A binder at this site faces a mixed chemical problem: it must cover nonpolar and aromatic side chains on a set of strands while accommodating the charged and polar groups around them. The target is an ACT domain-containing protein from Eubacteriales, possibly a single domain of it, and the binder is a nanobody. All structures here, and all gains, losses and ties, are estimated by computation rather than measured.

Target sequence: MIKQVSVFLENKKGRLSEALEILHKNDINLRSLTIAETTDYGILRLIPNKPEQAAEKLKEAGFVVNQTKVLAIEVNDSPGSMLTVIKGLSMSDIDIEYSYCCLPVHEHKVVIILKVSDSEKAIELLRQSSCAKLIEAEAFA

Starting nanobody: EVQLVESGGGLVQAGESLRLSCAASGSTSEGILWGWYRQPPGKQREGVAAIISDKRMSYAESVKGRFAISKANAKNTVYLQMNSLRPEDTAVYYCKVVDLDHEYWGQGTQVTVSS

Co-folded model of the target and the binder:
Amino acid sequence: MIKQVSVFLENKKGRLSEALEILHKNDINLRSLTIAETTDYGILRLIPNKPEQAAEKLKEAGFVVNQTKVLAIEVNDSPGSMLTVIKGLSMSDIDIEYSYCCLPVHEHKVVIILKVSDSEKAIELLRQSSCAKLIEAEAFA
Amino acid sequence: EVQLVESGGGLVQAGESLRLSCAASGSTSEGILWGWYRQPPGKQREGVAAIISDKRMSYAESVKGRFAISKANAKNTVYLQMNSLRPEDTAVYYCKVVDLDHEYWGQGTQVTVSS
């Protein structure tokens, strides 16, 4: 599993830019960035190369921040690859709480970030999969 | 896991007051947004009031000056004081709590305002 940094964003102009400026000042690279937004707020989700430092610096600047362990899986960049993984998890009563794309490690592959209801069960299923490969934090260093 | 228990709904006359309560249980939750939403008959759910980061309160325009949201942190409970109730305030009222990972909803409590 890898570490995601989650940041609460008020519906307030400039907050995203402010957060990214802090990461830039501290020389922190991102492998992925996504925003889950509603009308009331947004959750910025980051896969940084330095998750502990990213969380610390954002917290010092007054952001509400945590670190969450998430799965990173590598699948072929082809139709149906993601669907096969989702079906396998669903058939085992594992809910996918959210997912998003991440920068690839290998050509013709995509990396998908998953937050699931049962990480230990999901890891067991994914290790047995012929169509998905678990990615560890060292691949993003 | 967070569980939300709403109470205080009921039938009241126009112009009267109600106080809704929503108690969070199952954790000492670091909820960031604590809010009230309502679903009027035949309409989409809409925001009513929220407290964000224990600092900023927001209200729907239709309830400003009549409704007040508050939170008792020691009880993990959010309240909605509803004054000067109108028939158009009739709805199922839902509590919502948001943390960085999840959004939690209560089951809802009916508020009916008769003329």

Numbering runs sequentially along each chain, not by an antibody scheme. Mutations are always in the binder, and each step is compared with the parent sequence, the best design up to that point.

## Step 1: Asp101 to Glu

With Asp101 changed to Glu in CDR3, the modelled interface improves. Both residues hydrogen-bond to target Thr68, but Glu also rests against it, probably because the extra methylene adds reach and contact surface. Glu101 is carried forward.

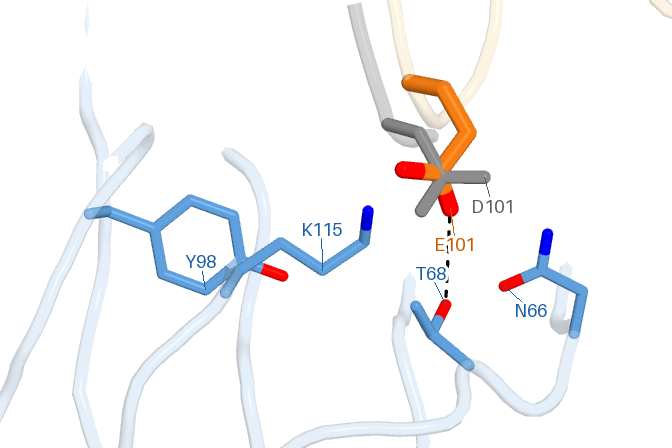
Asp101 to Glu near target Asn66, Thr68, Tyr98 and Lys115, with the old side chain gray, the new one orange and target residues blue. In every panel, a dashed line is a polar contact in that particular model; the description keeps to bonds found in a majority of the models.

## Step 2: Leu33 to Ile, Glu103 to Leu

Leu33 to Ile in CDR1 with Glu103 to Leu in CDR3 is far inferior by the score. In the parent, Leu33 only grazes target Phe8, Asp40 and Tyr41, while Glu103 hydrogen-bonds to Tyr41, which a Leu side chain cannot do. The variant has no reliable placement, so the cause is uncertain. Neither mutation is kept.

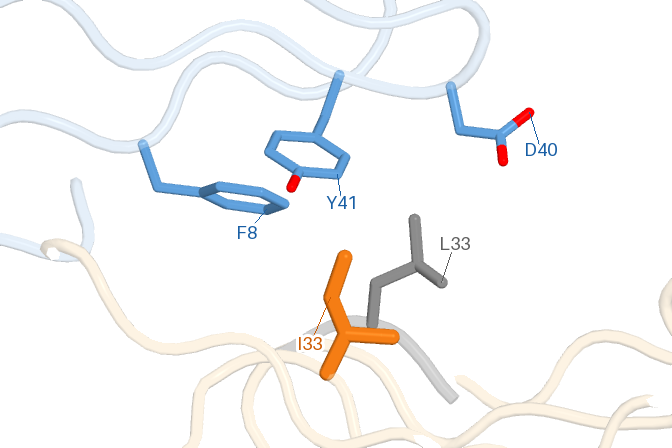
Leu33 to Ile beside target Phe8, Asp40 and Tyr41.

## Step 3: Ile52 to Tyr, Ser53 to Asp

Changing Ile52 to Tyr and Ser53 to Asp in CDR2 leaves the score essentially level. Tyr52 retains the contact with target Phe8 and reaches Glu10, and binder Leu33 now meets Phe8. Asp53, like Ser, only brushes target Val64. The added contacts bring no net benefit, and the parent stands.

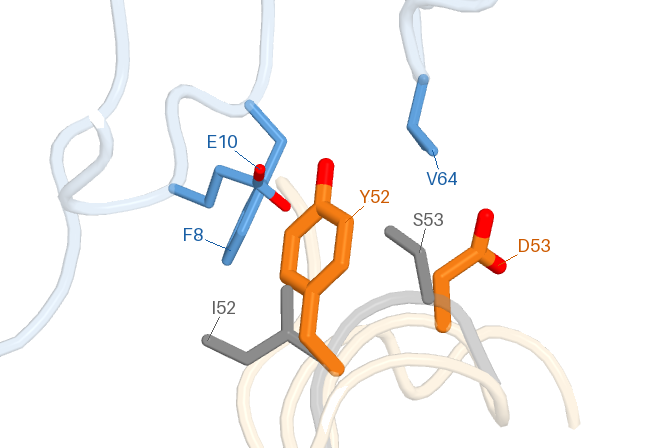
Ile52 to Tyr and Ser53 to Asp with target Phe8, Glu10 and Val64.

## Step 4: Ser58 to Lys, Leu100 to Phe

Ser58 to Lys in CDR2 with Leu100 to Phe in CDR3 outperforms the parent in silico. Leu100 lies against target Ser6, Val7, Phe8, Val64, Val65 and Asn66. Phe keeps these, adds Ile43 and makes a backbone hydrogen bond to Arg45. Binder Glu101 also engages target Tyr98, and Leu33 meets Phe8.

Position 58 makes no lasting contact before or after, so fuller coverage by the aromatic ring is the likelier explanation, although it is not isolated. Both mutations are retained.

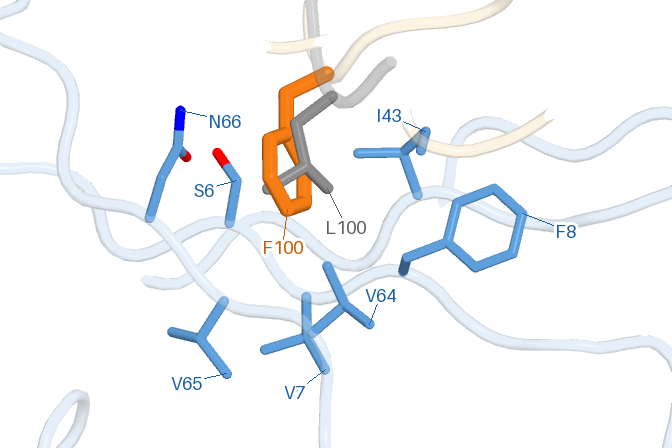
Leu100 to Phe among target Ser6, Val7, Phe8, Ile43, Val64, Val65 and Asn66.

## Step 5: Leu33 to Glu, His102 to Asp

The modelled interface deteriorates with Leu33 to Glu and His102 to Asp. Glu33 trades contact with target Phe8 for a hydrogen bond to Tyr41. In CDR3, Asp102 puts a negative charge near target Glu97, which His only skims, and may be repelled.

Binder Ile32 and Ile52 gain contact with Tyr41 as Val98 loses it. Ile52 also meets target Asp40, which loses its bonds to binder Tyr37 and Lys96. The pair is discarded.

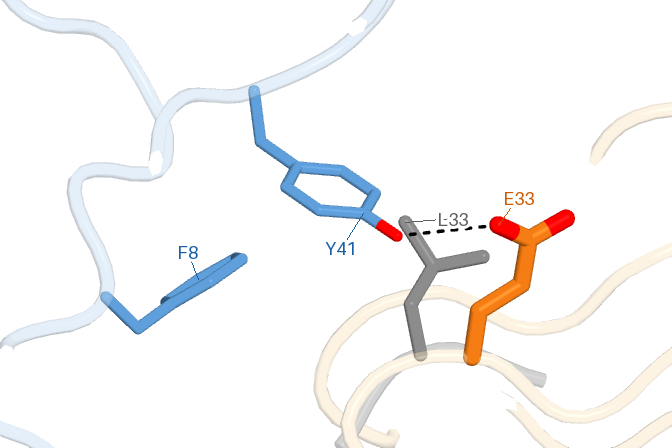
Leu33 to Glu near target Phe8 and Tyr41.

## Step 6: Asp54 to Asn, Arg56 to Lys

Asp54 to Asn and Arg56 to Lys, both in CDR2, are neutral together. Position 54 stays clear of the target. Arg56 forms a salt bridge with target Glu10 but sits near the like-charged Lys12. Lys56 loses both interactions, which may offset each other. The parent is unchanged.

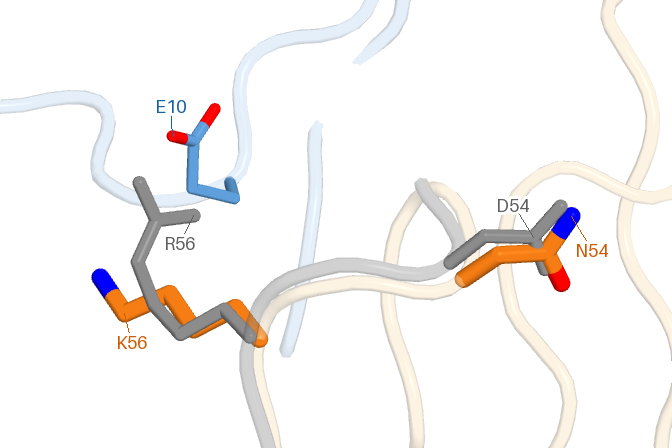
Arg56 to Lys and Asp54 to Asn near target Glu10.

## Step 7: Ile52 to Val, Ser53 to Thr

With Ile52 to Val and Ser53 to Thr, the design performs about as well as the parent. Val52 touches target Phe8 and Glu10, and Thr53 meets Val64 more fully than Ser does. Taken with step 3, this suggests that position 52 tolerates different sizes. Neither mutation is adopted.

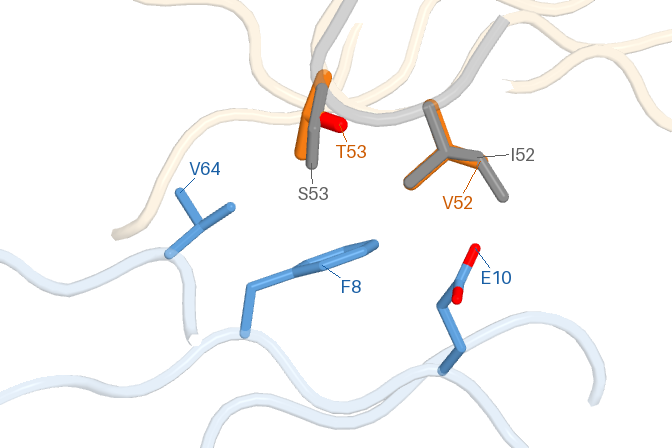
Ile52 to Val and Ser53 to Thr with target Phe8, Glu10 and Val64.

## Step 8: Asp54 to Asn, Val98 to Asn

Asp54 to Asn with Val98 to Asn in CDR3 is expected to give a weaker binder. Asn98 keeps Val's contact with target Tyr41 and adds a hydrogen bond, but binder Glu103 loses its own bond to that tyrosine, while Leu33 moves against it.

Asn54 again makes no contact and was part of a neutral pair in step 6, so suspicion falls on Asn98, which may add a desolvation cost while merely replacing a bond. The parent stays.

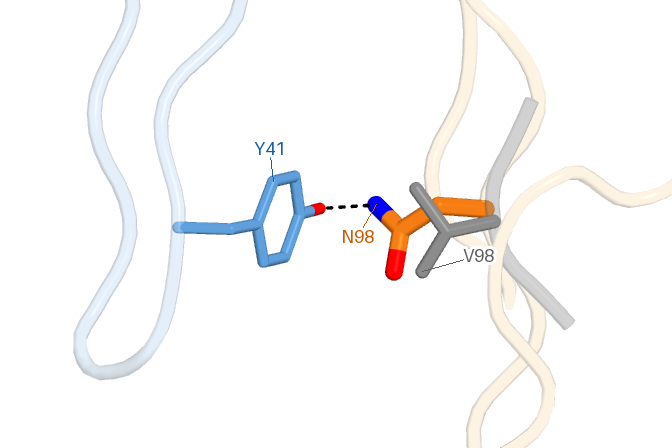
Val98 to Asn beside target Tyr41.

## Step 9: Arg56 to Asn, Phe100 to Asn

Combining Arg56 to Asn with Phe100 to Asn underperforms by a wide margin in silico. The mutations remove the salt bridge to target Glu10 and the ring covering the patch around Phe8, and no dependable pose emerges. Since step 6 tolerates losing that bridge, the small, polar residue at 100 is the more plausible cause. Both are dropped.

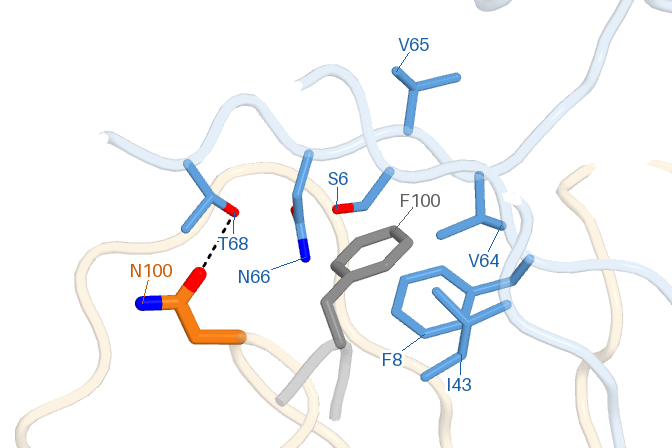
Phe100 to Asn with target Ser6, Phe8, Ile43, Val64, Val65, Asn66 and Thr68.

## Step 10: Leu33 to Glu, Ser53 to Val

Leu33 to Glu with Ser53 to Val is superior by the score. Glu33 again hydrogen-bonds to target Tyr41, and Val53 presses against Phe8 and Val64, plausibly covering nonpolar surface that Ser cannot. Binder Ile32 gains target Tyr41 and Ile43, and Ile52 gains Tyr41. This happens despite the loss of the bonds from binder Tyr37 and Lys96 to Asp40, and from Arg56 to Glu10.

Glu33 also appears in step 5, so the opposite outcomes point to its partners: Val53 helping, Asp102 hurting, or both. Glu33 and Val53 enter the parent sequence.

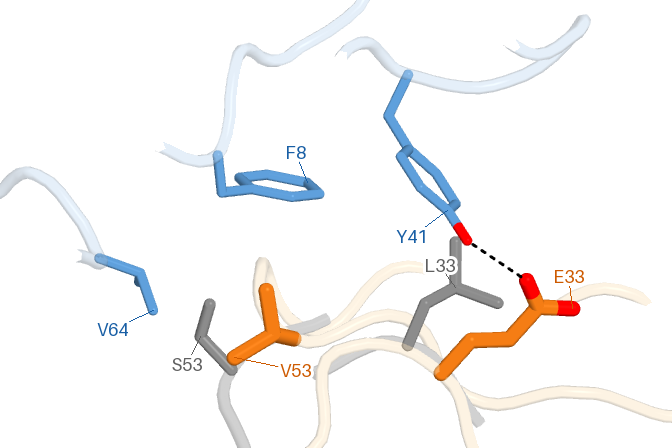
Leu33 to Glu and Ser53 to Val with target Phe8, Tyr41 and Val64.

## Step 11: Glu30 to Pro

Glu30 to Pro in CDR1 makes no appreciable difference. Glu has no stable partner on the target, and Pro makes only a glancing contact with Val65. The parent is retained.

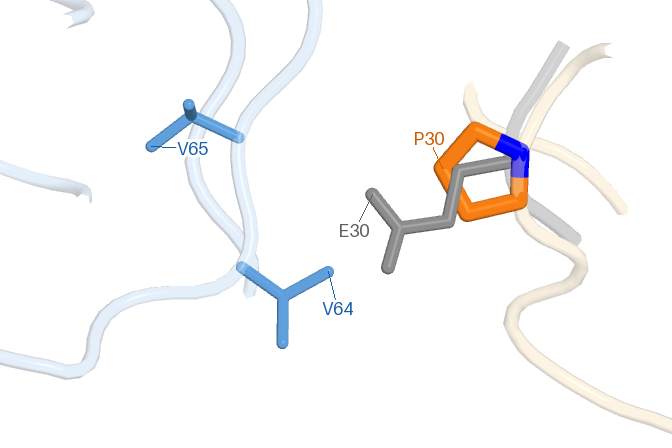
Glu30 to Pro near target Val64 and Val65.

## Step 12: Phe100 to Tyr

Phe100 to Tyr is expected to be a much weaker binder. Tyr keeps target Ser6, Ile43, Asn66 and the backbone bond to Arg45, but loses Val7, Phe8, Val64 and Val65. Binder Ile32 also separates from Phe8. The only chemical difference is a hydroxyl, which appears too bulky or too polar for this patch. Phe100 remains.

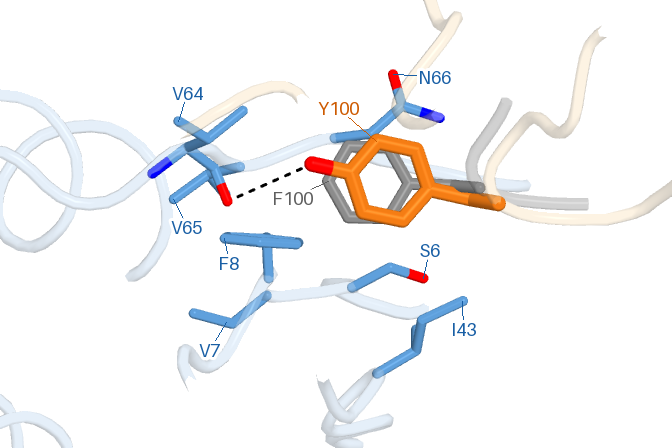
Phe100 to Tyr among target Ser6, Val7, Phe8, Ile43, Val64, Val65 and Asn66.

## Step 13: Lys58 to His

The score is about the same after Lys58 to His. In the current parent, Lys58 lies against target Asp40 and forms a salt bridge with it. His preserves the contact without the bridge, suggesting that the charge is dispensable. Lys58 stays.

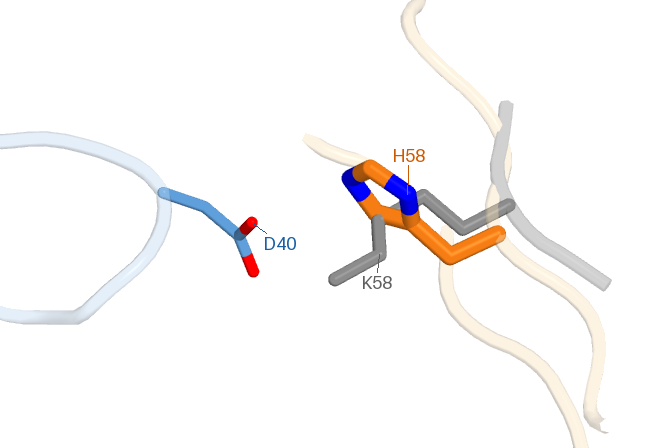
Lys58 to His beside target Asp40.

## Step 14: Asp54 to Gly, Lys58 to Thr

Asp54 to Gly with Lys58 to Thr is inferior by the score. In this parent, Asp54 touches target Phe8, albeit near the like-charged Glu10, and Lys58 engages Asp40. Neither shorter replacement holds a contact, and a new salt bridge from binder Arg56 to Asp40 does not compensate. Lost packing at either position may be responsible, and the pair is set aside.

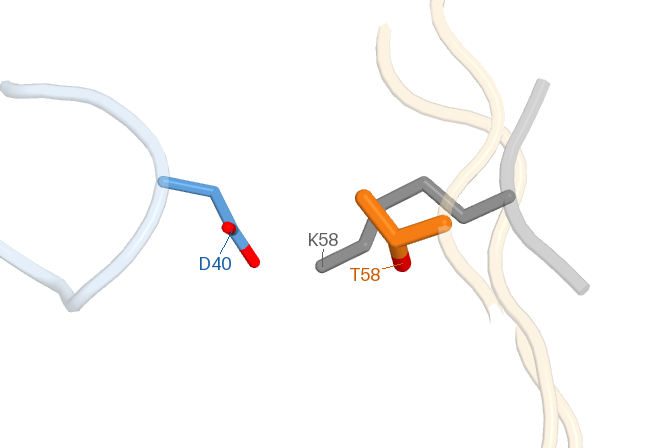
Lys58 to Thr near target Asp40.

## Step 15: Glu30 to Pro, Gly31 to Ile

With Glu30 to Pro and Gly31 to Ile in CDR1, the modelled interface improves. Pro30 now sits against target Asn66 and binder Ser29 hydrogen-bonds to it, although Phe100 loses its backbone bond to Arg45. Ile31, like Gly, makes no persistent contact.

Since Pro30 alone is neutral, the gain seems to need Ile31, perhaps because replacing a flexible Gly reshapes the loop. Both mutations are carried forward.

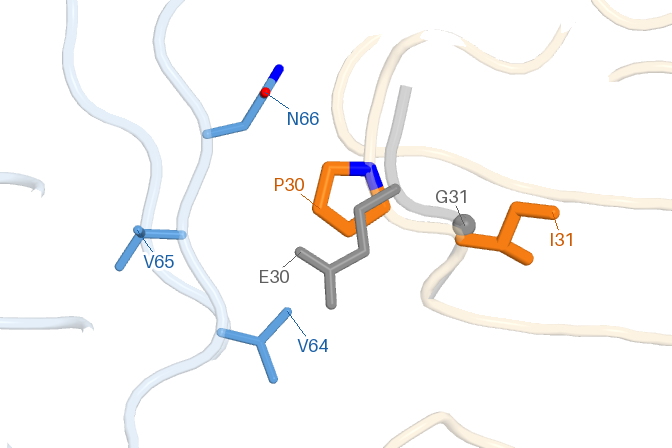
Glu30 to Pro and Gly31 to Ile near target Val64, Val65 and Asn66.

## Step 16: Ile32 to Pro, Glu101 to Gln

Ile32 to Pro in CDR1 with Glu101 to Gln underperforms severely in silico. In the parent, Ile32 spans target Phe8, Tyr41 and Ile43, while Glu101 hydrogen-bonds to Thr68 and Tyr98 and lies against Lys115. Pro could distort the loop and Gln removes a charge, but the variant has no credible pose to distinguish these effects. Neither is kept.

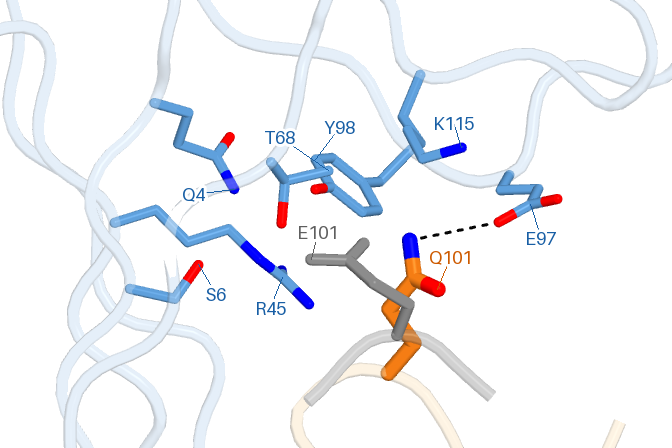
Glu101 to Gln with target Gln4, Ser6, Arg45, Thr68, Glu97, Tyr98 and Lys115.

## What the predictions favor

The best design comes from step 15 and carries Pro30, Ile31, Glu33, Val53, Lys58, Phe100 and Glu101. It is far superior to the start by the score, and its interface is predicted with moderate confidence.

Final nanobody: EVQLVESGGGLVQAGESLRLSCAASGSTSPIIEWGWYRQPPGKQREGVAAIIVDKRMKYAESVKGRFAISKANAKNTVYLQMNSLRPEDTAVYYCKVVDFEHEYWGQGTQVTVSS

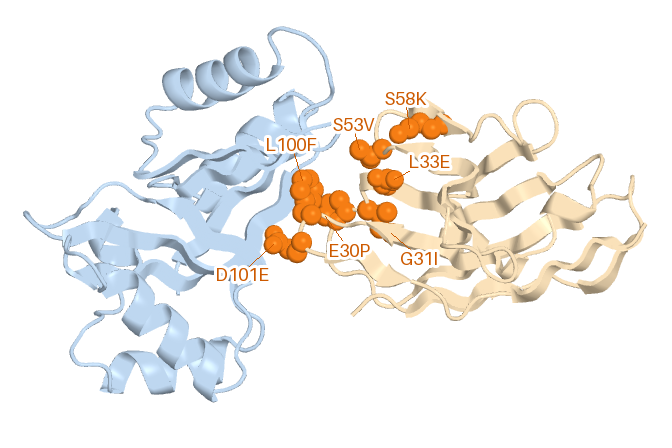
The whole final complex, with the target pale blue, the binder pale orange and side chains that differ from the start as orange spheres.

The predictions favor a nonpolar core around target Phe8, Ile43 and Val64, covered by Phe at binder position 100 and aliphatic side chains at 32, 52 and 53. Around it, they favor polar groups with sufficient reach: Glu101 for target Thr68 and Tyr98, His102 for Glu97, and Glu33, alongside Val53, for Tyr41. Lys or His at 58 meets target Asp40, and Pro30 with Ile31 accompanies CDR1 contact with Asn66. Individual salt bridges appear expendable.

The clearest thing to avoid is Tyr at 100. On evidence from paired mutations only, the predictions also disfavor Asn at 98 or 100, an acid at 102 facing target Glu97, shortening 54 and 58 together, Ile33 with Leu103, and Pro32 with Gln101.